Researcher: This nanobody covers a patch of strands and loops, plus the edge of a helix, on a DUF3343 domain-containing protein from Eubacteriales.

The target is: MNEMYIVSFNSTHHAIKTDKILSENEVTSTTLPTPREITASCGISIRFLYNDIDKVSNILKDNNIEYKGIFHIKRLEDGKKEVKKID

The starting binder is: QVQLVETGGGLVQAGGSLRLSCAASGSTSSILAMGWFRQAPGKEREFVATIIWEDGWGYYADSVKGRFTISRDNGKNMVYLQMHSLKPEDTAIYYCAAARKGNRTPWLNPDYWGQGTQVTVSS

Predicted complex (target, then binder):
């Protein structure tokens, strides 16, 4: 798998709240340190599946949760990574 | 039900390199992620790196970014931690750890632990 989807947070509080709601809704996801390609500083991100993009987006909107962004990250053939902000 | 065995620890001079290995056996099909933690004398065990087993994406603590690389070997149930530019502050017992599928915080609360391997970085 050469692609992943994450939502990154500026606030630990918002990351924890989102993870709790995702867990309650049985969304397959994993909390992880924010990849360096997105920020050099400390942060928490939640990695989730492509098919759950809309569900994650709706949870964030419905609960008024602030986040840094939703990102699509690809590993390219030359070993470089391509980061696209989806929202 | 997953056994983890670390190898590759030892004594190295500051600025040097070392590669740690971890072999997993048992119910390895249930593994979501494998990784490394370390504990220096008098300190709490801290996260170092984790790798998602399915796709090989690695994640790192800030203190080791750019110096350490986690990787896995397809088909051998092996995880490696390549350490470069070692500092005396890297001296610790390094533990291999694994998280099973369903674990939401593999970088904080892994499910399985190895016995550890000593890494000592001399000045």
């Amino acid at each position: 798998m050469n692609e992943m989807y994450i939502v990154s947070f500026n606030s630990t509080h918002h990351a924890i709240k989102t993870d709790k709601i995702l867990s309650e809704n049985e969304v397959t996801s994993t909390t992880l340190p924010t990849p360096r390609e997105i920020t050099a500083s400390c942060g928490i991100s939640i990695r989730f599946l492509y098919n759950d993009i809309d569900k994650v987006s709706n949870i964030l909107k419905d609960n008024n949760i602030e986040y840094k962004g939703i990102f699509h990250i690809k590993r390219l053939e030359d070993g470089k990574k391509e980061v696209k902000k989806i929202d | 039900q997953v056994q983890l065995v670390e190898t590759g620890g030892g004594l190295v001079q500051a600025g040097g390199s070392l590669r740690l290995s971890c072999a997993a056996s048992g119910s390895t099909s249930s593994i979501l992620a494998m990784g490394w933690f370390r504990q220096a004398p008098g300190k709490e065990r801290e996260f170092v790196a984790t790798i998602i087993w399915e796709d090989g994406w690695g994640y790192y603590a800030d203190s080791v970014k750019g110096r350490f690389t986690i990787s896995r070997d397809n088909g051998k149930n092996m995880v490696y931690l390549q350490m470069h530019s070692l500092k005396p502050e890297d001296t610790a017992i390094y533990y291999c750890a694994a998280a099973r599928k369903g674990n939401r915080t593999p970088w904080l609360n892994p499910d399985y632990w190895g016995q550890g391997t000593q890494v000592t970085v001399s000045s």

What is that surface like?

Modeller: Numbering sequentially along each chain, with no antibody scheme, the target offers nonpolar Met4, Leu32, Pro33 and Pro35. Basic Arg47, Arg75 and Lys81 face the binder's CDR2 loop, while Asp19 and the stretch around Thr31 face CDR3. All structures and binding effects here are computed, not measured.

Researcher: Call the best design so far the parent. How does binding shift with isoleucine 52 to lysine, where the binder rests against target Arg47?

Modeller: It is predicted to shift sharply downward. No reliable pose emerges, so the new contacts are unknown, but lysine probably repels Arg47.

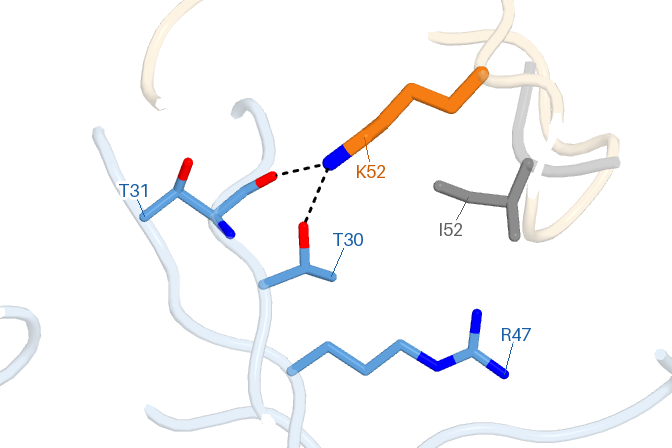
Isoleucine 52 to lysine near target Thr30, Thr31 and Arg47, with the old side chain gray, the new one orange and target residues blue. Here and below, any dashes link polar atoms that lie close in one sampled model; the text counts only contacts that most of the models share.

Researcher: Binder Trp57 lies against target Met4, Ile73, Arg75 and Lys81. Is tryptophan 57 to lysine stronger or weaker?

Modeller: Much weaker in the prediction, with no dependable placement. A positive charge likely sits badly beside Arg75 and Lys81.

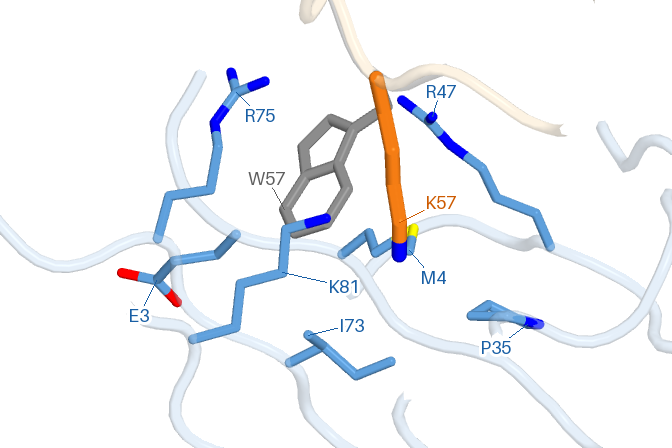
Tryptophan 57 to lysine, overlaid on the parent's pose, near target Met4, Ile73, Arg75 and Lys81.

Researcher: What do aspartate 55 to lysine and arginine 104 to histidine do to recognition? Asp55 touches target Met1, pairs with Arg47 and makes a backbone hydrogen bond with Arg75. Arg104 pairs with target Asp19, touches Ser23 and hydrogen-bonds to Val27, Ser29 and Thr31.

Modeller: Predicted recognition suffers badly, and the pose is uncertain. Both salt bridges are probably lost, though neither replacement can be blamed alone.

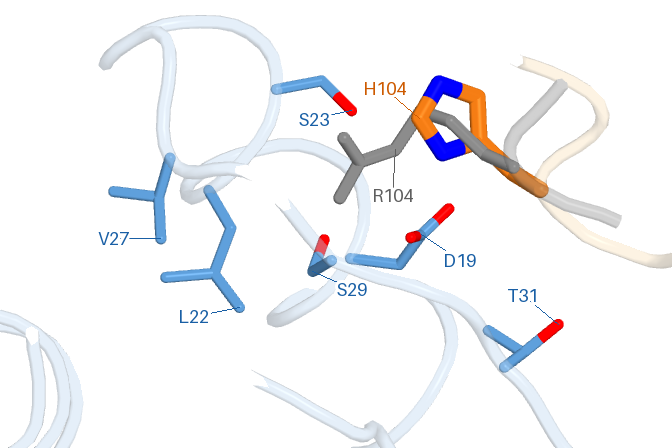
Arginine 104 to histidine near target Asp19, Ser23, Val27, Ser29 and Thr31.

Researcher: Would binding stay the same with arginine 104 to serine and proline 106 to lysine? The old residues meet target Asp19 and Thr30, respectively.

Modeller: No, it is expected to fall steeply, with no convincing complex. Serine likely cannot span arginine's polar network, and losing proline may loosen the loop.

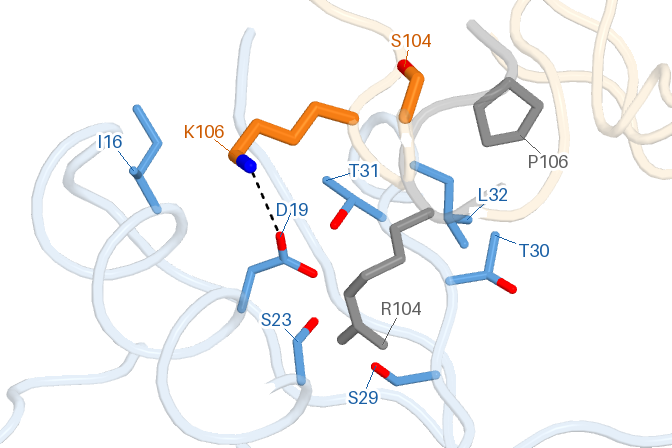
Arginine 104 to serine and proline 106 to lysine near target Asp19, Thr30 and Thr31.

Researcher: Binder Gly56 only grazes target Arg75. Glycine 56 to aspartate: gain, loss or wash?

Modeller: A predicted loss. Aspartate still only grazes Arg75. Binder Asp62 and Arg104 gain hydrogen bonds to the backbone of target Cys42 and Ser29, but binder Ile52 and Tyr59 lose their contacts with target Arg47. The loop may need glycine's flexibility.

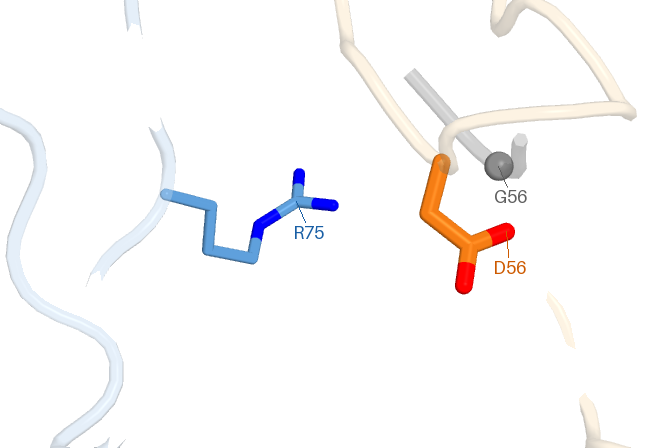
Glycine 56 to aspartate near target Arg75.

Researcher: How does binding shift with threonine 50 to phenylalanine and proline 106 to asparagine? Thr50 skims target Leu32, and Pro106 leans on target Thr30.

Modeller: Far downward, as modelled, without a trustworthy pose. Phenylalanine may crowd the interface, or CDR3 may miss proline's rigidity.

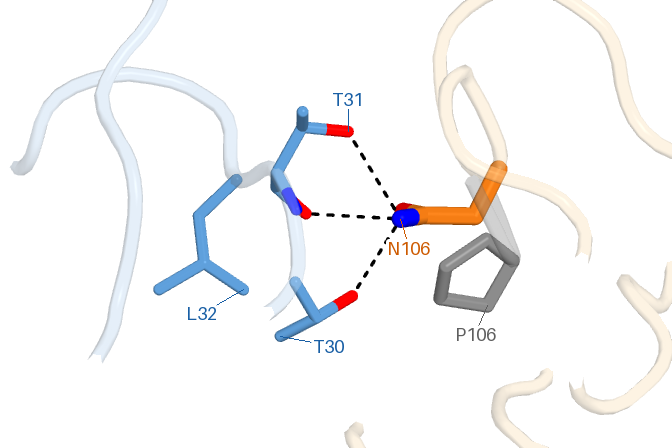
Proline 106 to asparagine near target Thr30, Thr31 and Leu32.

Researcher: Next come tyrosine 59 to glycine and arginine 104 to lysine. Tyr59 covers target Met4, Leu32, Pro33 and Pro35 and hydrogen-bonds to Arg47, while Arg104 holds its network around target Asp19. Stronger or weaker?

Modeller: Far weaker by prediction, with the contacts unresolved. Glycine presumably leaves the nonpolar patch bare, and lysine keeps the charge without arginine's branched hydrogen-bonding tip. Either could matter.

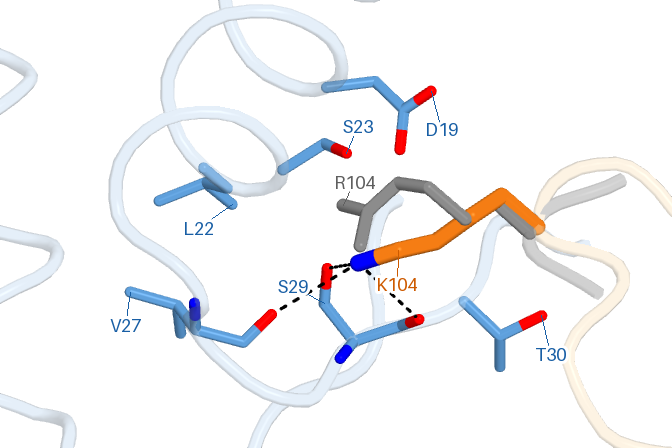
Arginine 104 to lysine near target Asp19, Ser23, Val27 and Ser29.

Researcher: What happens to recognition with tryptophan 57 to tyrosine and tyrosine 59 to glutamate? Both old rings touch target Met4.

Modeller: Computed recognition suffers greatly, and no clear pose forms. I suspect the cost of putting a charge on the nonpolar patch, but this variant doesn't separate the replacements.

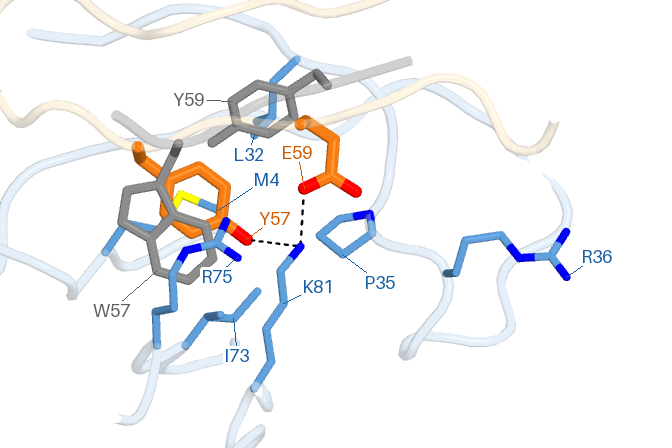
Tryptophan 57 to tyrosine and tyrosine 59 to glutamate near target Met4, Leu32, Pro35 and Arg75.

Researcher: Binder Trp53 makes no lasting contact with the target. If tryptophan 53 to valine were the only difference, would binding remain the same?

Modeller: No, it is predicted to increase, and this variant becomes the parent. Valine has no steady contact either, but binder Asp62 and Lys65 gain hydrogen bonds to the backbone of target Cys42 and Thr34. The effect seems indirect, perhaps through how CDR2 settles.

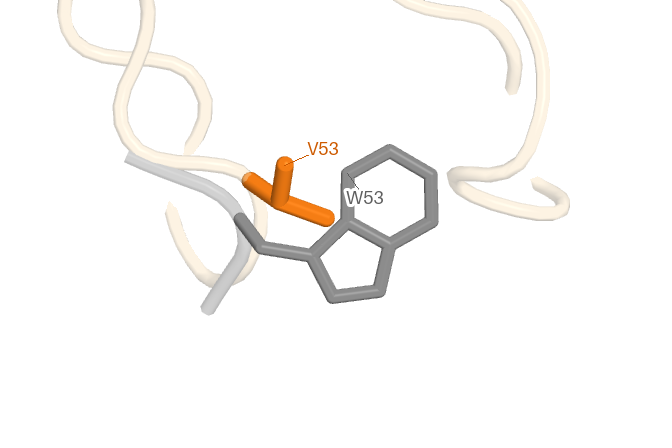
Tryptophan 53 to valine, with no target residue near enough to draw.

Researcher: On that parent, take aspartate 55 to tryptophan, replacing the partner of target Arg47. Gain, loss or wash?

Modeller: A large predicted loss, with no reliable placement. A bulky neutral ring cannot form the salt bridge, which likely matters here.

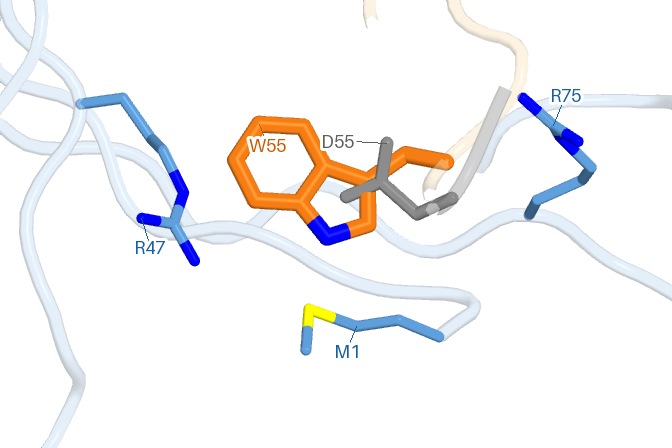
Aspartate 55 to tryptophan near target Met1, Arg47 and Arg75.

Researcher: With Val53 present, how does tryptophan 57 to lysine shift binding? The old ring still lies by target Arg75 and Lys81.

Modeller: Steeply downward again in the prediction. The pose is unresolved, and charge repulsion remains the likely cause.

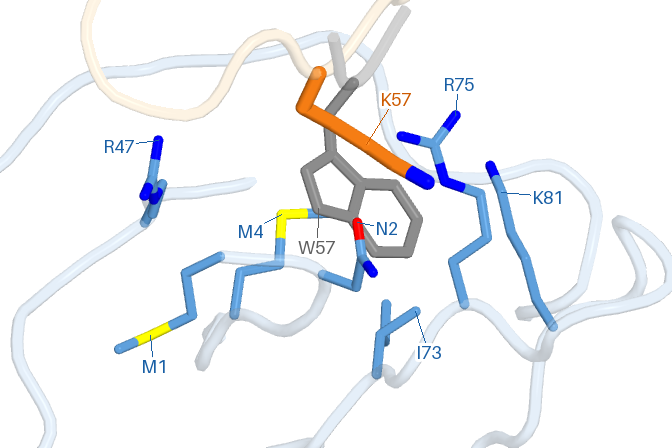
Tryptophan 57 to lysine near target Met4, Arg47, Arg75 and Lys81.

Researcher: And tryptophan 57 to asparagine, at that same site among target Met4, Ile73, Arg75 and Lys81: stronger or weaker?

Modeller: Neither; predicted binding is about equal, so the parent stays. Asparagine keeps Met4 and Lys81. Binder Asp55, Tyr59 and Asp62 lose hydrogen bonds, but binder Glu54 pairs with target Arg47, binder Leu32 meets target Thr30, and binder Ile52 meets target Leu32. Those gains may offset the missing ring.

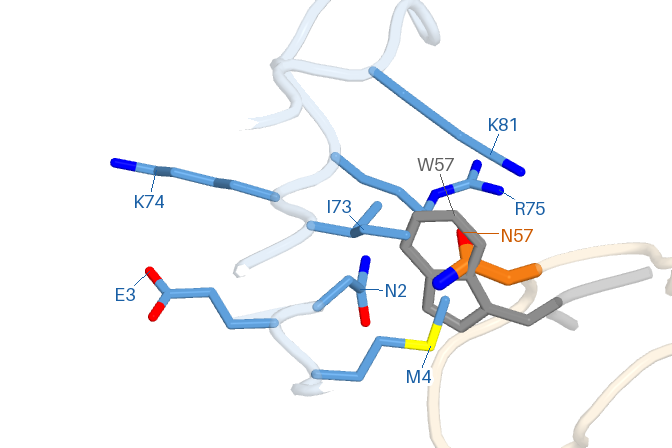
Tryptophan 57 to asparagine near target Met4, Ile73, Arg75 and Lys81.

Researcher: How do arginine 104 to lysine and tryptophan 107 to leucine affect recognition? Arg104 pairs with target Asp19, while Trp107 hydrogen-bonds to the backbone of target Thr31 and contacts Leu32, Pro33 and Ile44.

Modeller: Modelled recognition suffers severely, leaving no credible pose. Leucine's side chain cannot donate that hydrogen bond, and lysine may reproduce arginine's network poorly. Their shares are unknown.

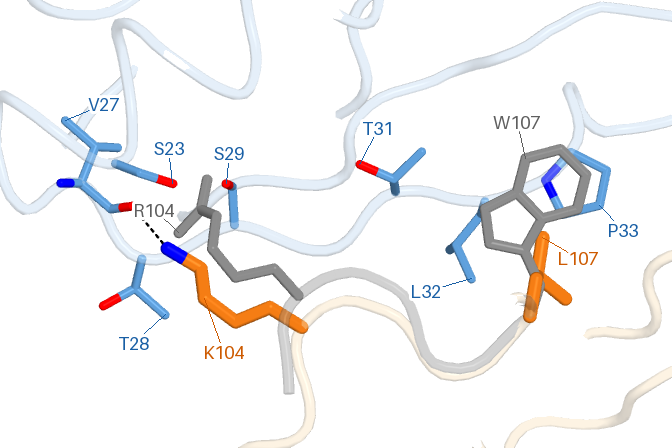
Arginine 104 to lysine and tryptophan 107 to leucine near target Ser29, Thr31, Leu32 and Pro33.

Researcher: Would binding hold steady with leucine 32 to threonine and tyrosine 59 to glutamine? The binder's Leu32 just brushes target Thr30, and its Tyr59 covers the nonpolar patch.

Modeller: No, it is expected to drop greatly, with the placement uncertain. Glutamine is probably a poor substitute for a flat ring, though the CDR1 replacement may contribute.

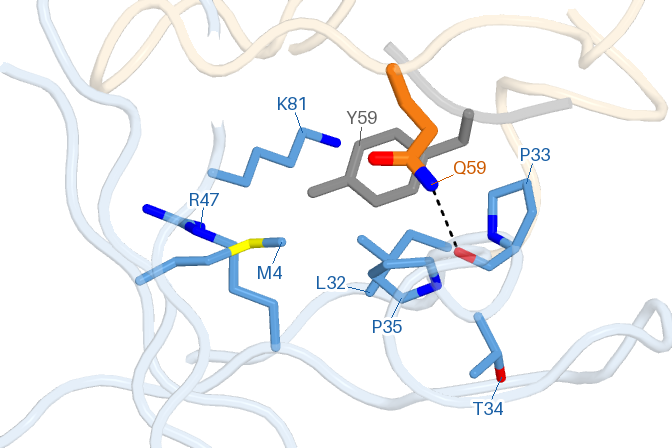
Tyrosine 59 to glutamine near target Met4, Leu32, Pro33 and Pro35.

Researcher: Now glutamate 54 to tyrosine with tyrosine 59 to valine. In the parent, Glu54 has no persistent target contact, and Tyr59 sits on that same patch. Gain, loss or wash?

Modeller: A heavy computed loss, without a settled pose. Valine is nonpolar but may be too short to cover the patch. An effect from position 54 can't be excluded.

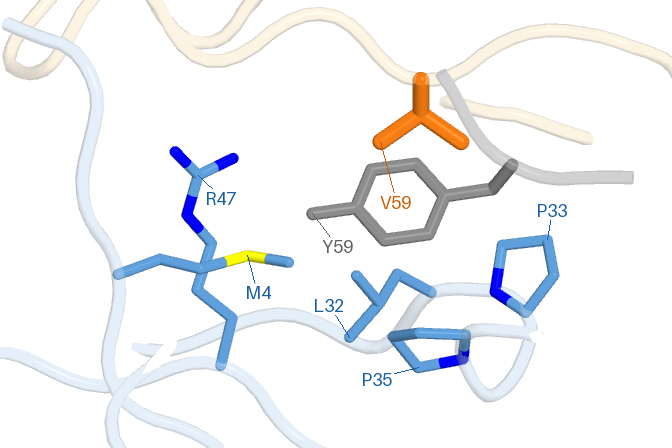
Tyrosine 59 to valine near target Met4, Leu32, Pro33 and Pro35.

Researcher: Does binding shift with glycine 58 to serine and threonine 105 to arginine? Gly58 has no stable target contact, and Thr105 scarcely reaches target Thr31.

Modeller: It doesn't appreciably shift in the prediction, so the parent stays. Ser58 finds no steady partner. Arg105 forms a salt bridge with target Asp19, while binder Lys65 loses its bond to target Thr34, possibly cancelling the benefit.

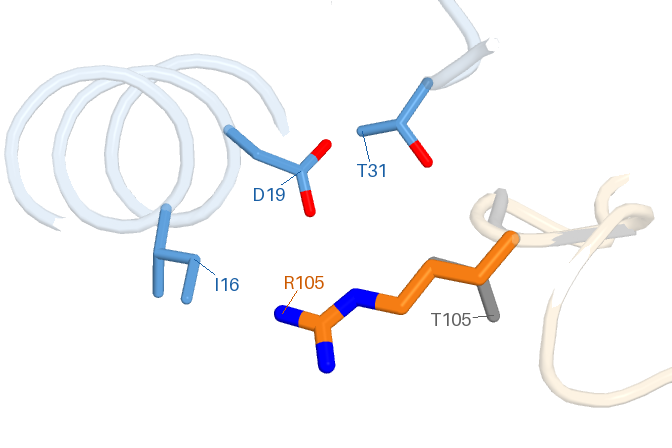
Threonine 105 to arginine near target Ile16, Asp19 and Thr31.

Researcher: What about threonine 105 to serine alone, at that glancing contact with target Thr31: stronger or weaker?

Modeller: Stronger, as predicted, so Ser105 joins Val53 in the parent. Serine hydrogen-bonds to Thr31, perhaps because its hydroxyl turns more freely without threonine's methyl.

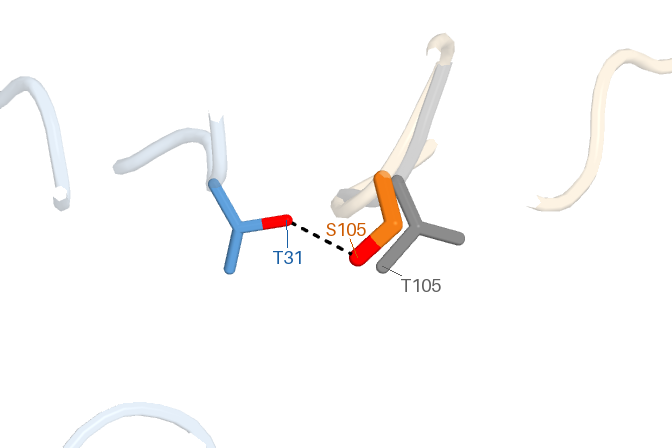
Threonine 105 to serine near target Thr31.

Researcher: How does recognition respond to tyrosine 59 to phenylalanine and tryptophan 107 to histidine? Tyr59 covers the nonpolar patch and hydrogen-bonds to target Arg47. Trp107 hydrogen-bonds to target Thr31 and touches Leu32, Pro33 and Ile44.

Modeller: Predicted recognition improves, and both replacements are kept. Phe59 covers the same patch without the Arg47 bond. His107 keeps the bond to Thr31's backbone and lies against Thr31, Leu32 and Pro33, giving up Ile44 and the bond to Thr31's side chain. Binder Ile52 now reaches target Leu32, and binder Trp57 bonds to the backbone of target Met1. Smaller rings may seat better, but neither earns the credit alone.

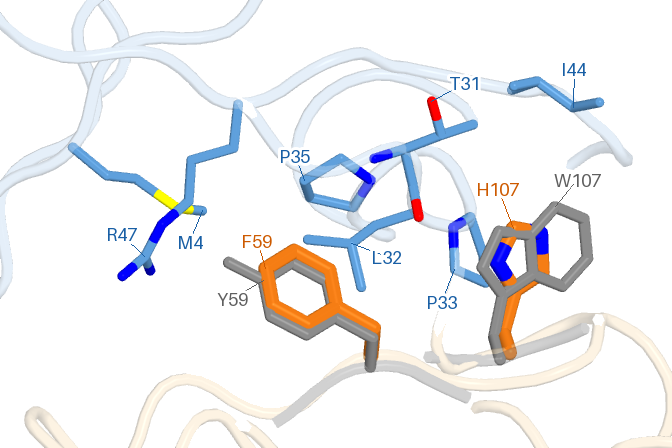
Tyrosine 59 to phenylalanine and tryptophan 107 to histidine near target Met4, Thr31, Leu32, Pro33 and Arg47.

Researcher: Which design is best overall?

Modeller: That variant, carrying Val53, Phe59, Ser105 and His107. Its interface is confidently modelled, and its predicted binding is far better than the starting binder's.

Its sequence is: QVQLVETGGGLVQAGGSLRLSCAASGSTSSILAMGWFRQAPGKEREFVATIIVEDGWGFYADSVKGRFTISRDNGKNMVYLQMHSLKPEDTAIYYCAAARKGNRSPHLNPDYWGQGTQVTVSS

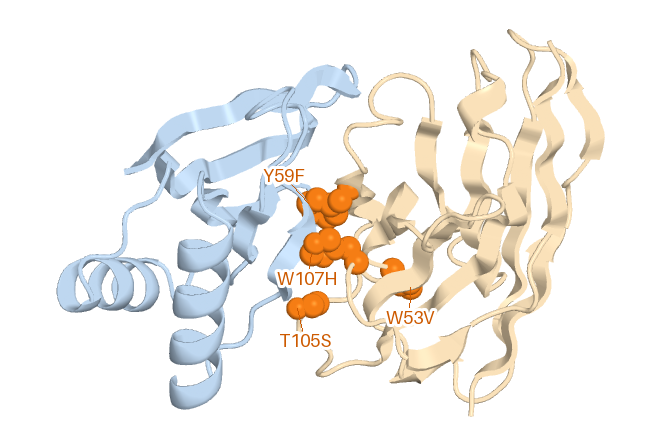
The whole final complex, with the target pale blue, the binder pale orange and side chains that differ from the start as orange spheres.

Researcher: So what does this target want from a binder?

Modeller: The predictions favor an aromatic ring at binder position 59 over target Met4, Leu32, Pro33 and Pro35, with no hydroxyl required. They favor Ile52 and acidic Asp55 against target Arg47, glycine at 56, and valine over tryptophan at 53. Position 57 accepts tryptophan or asparagine.

In CDR3, they favor Ser105 and a hydrogen-bond-donating ring at 107, both engaging target Thr31. Arg104, reaching target Asp19, and Pro106, against target Thr30, look worth keeping, though the evidence at 59, 104, 106 and 107 comes only from paired replacements.

They argue against lysine facing the target's basic residues, a bulky ring in place of Asp55, and a small or polar non-aromatic side chain at 59.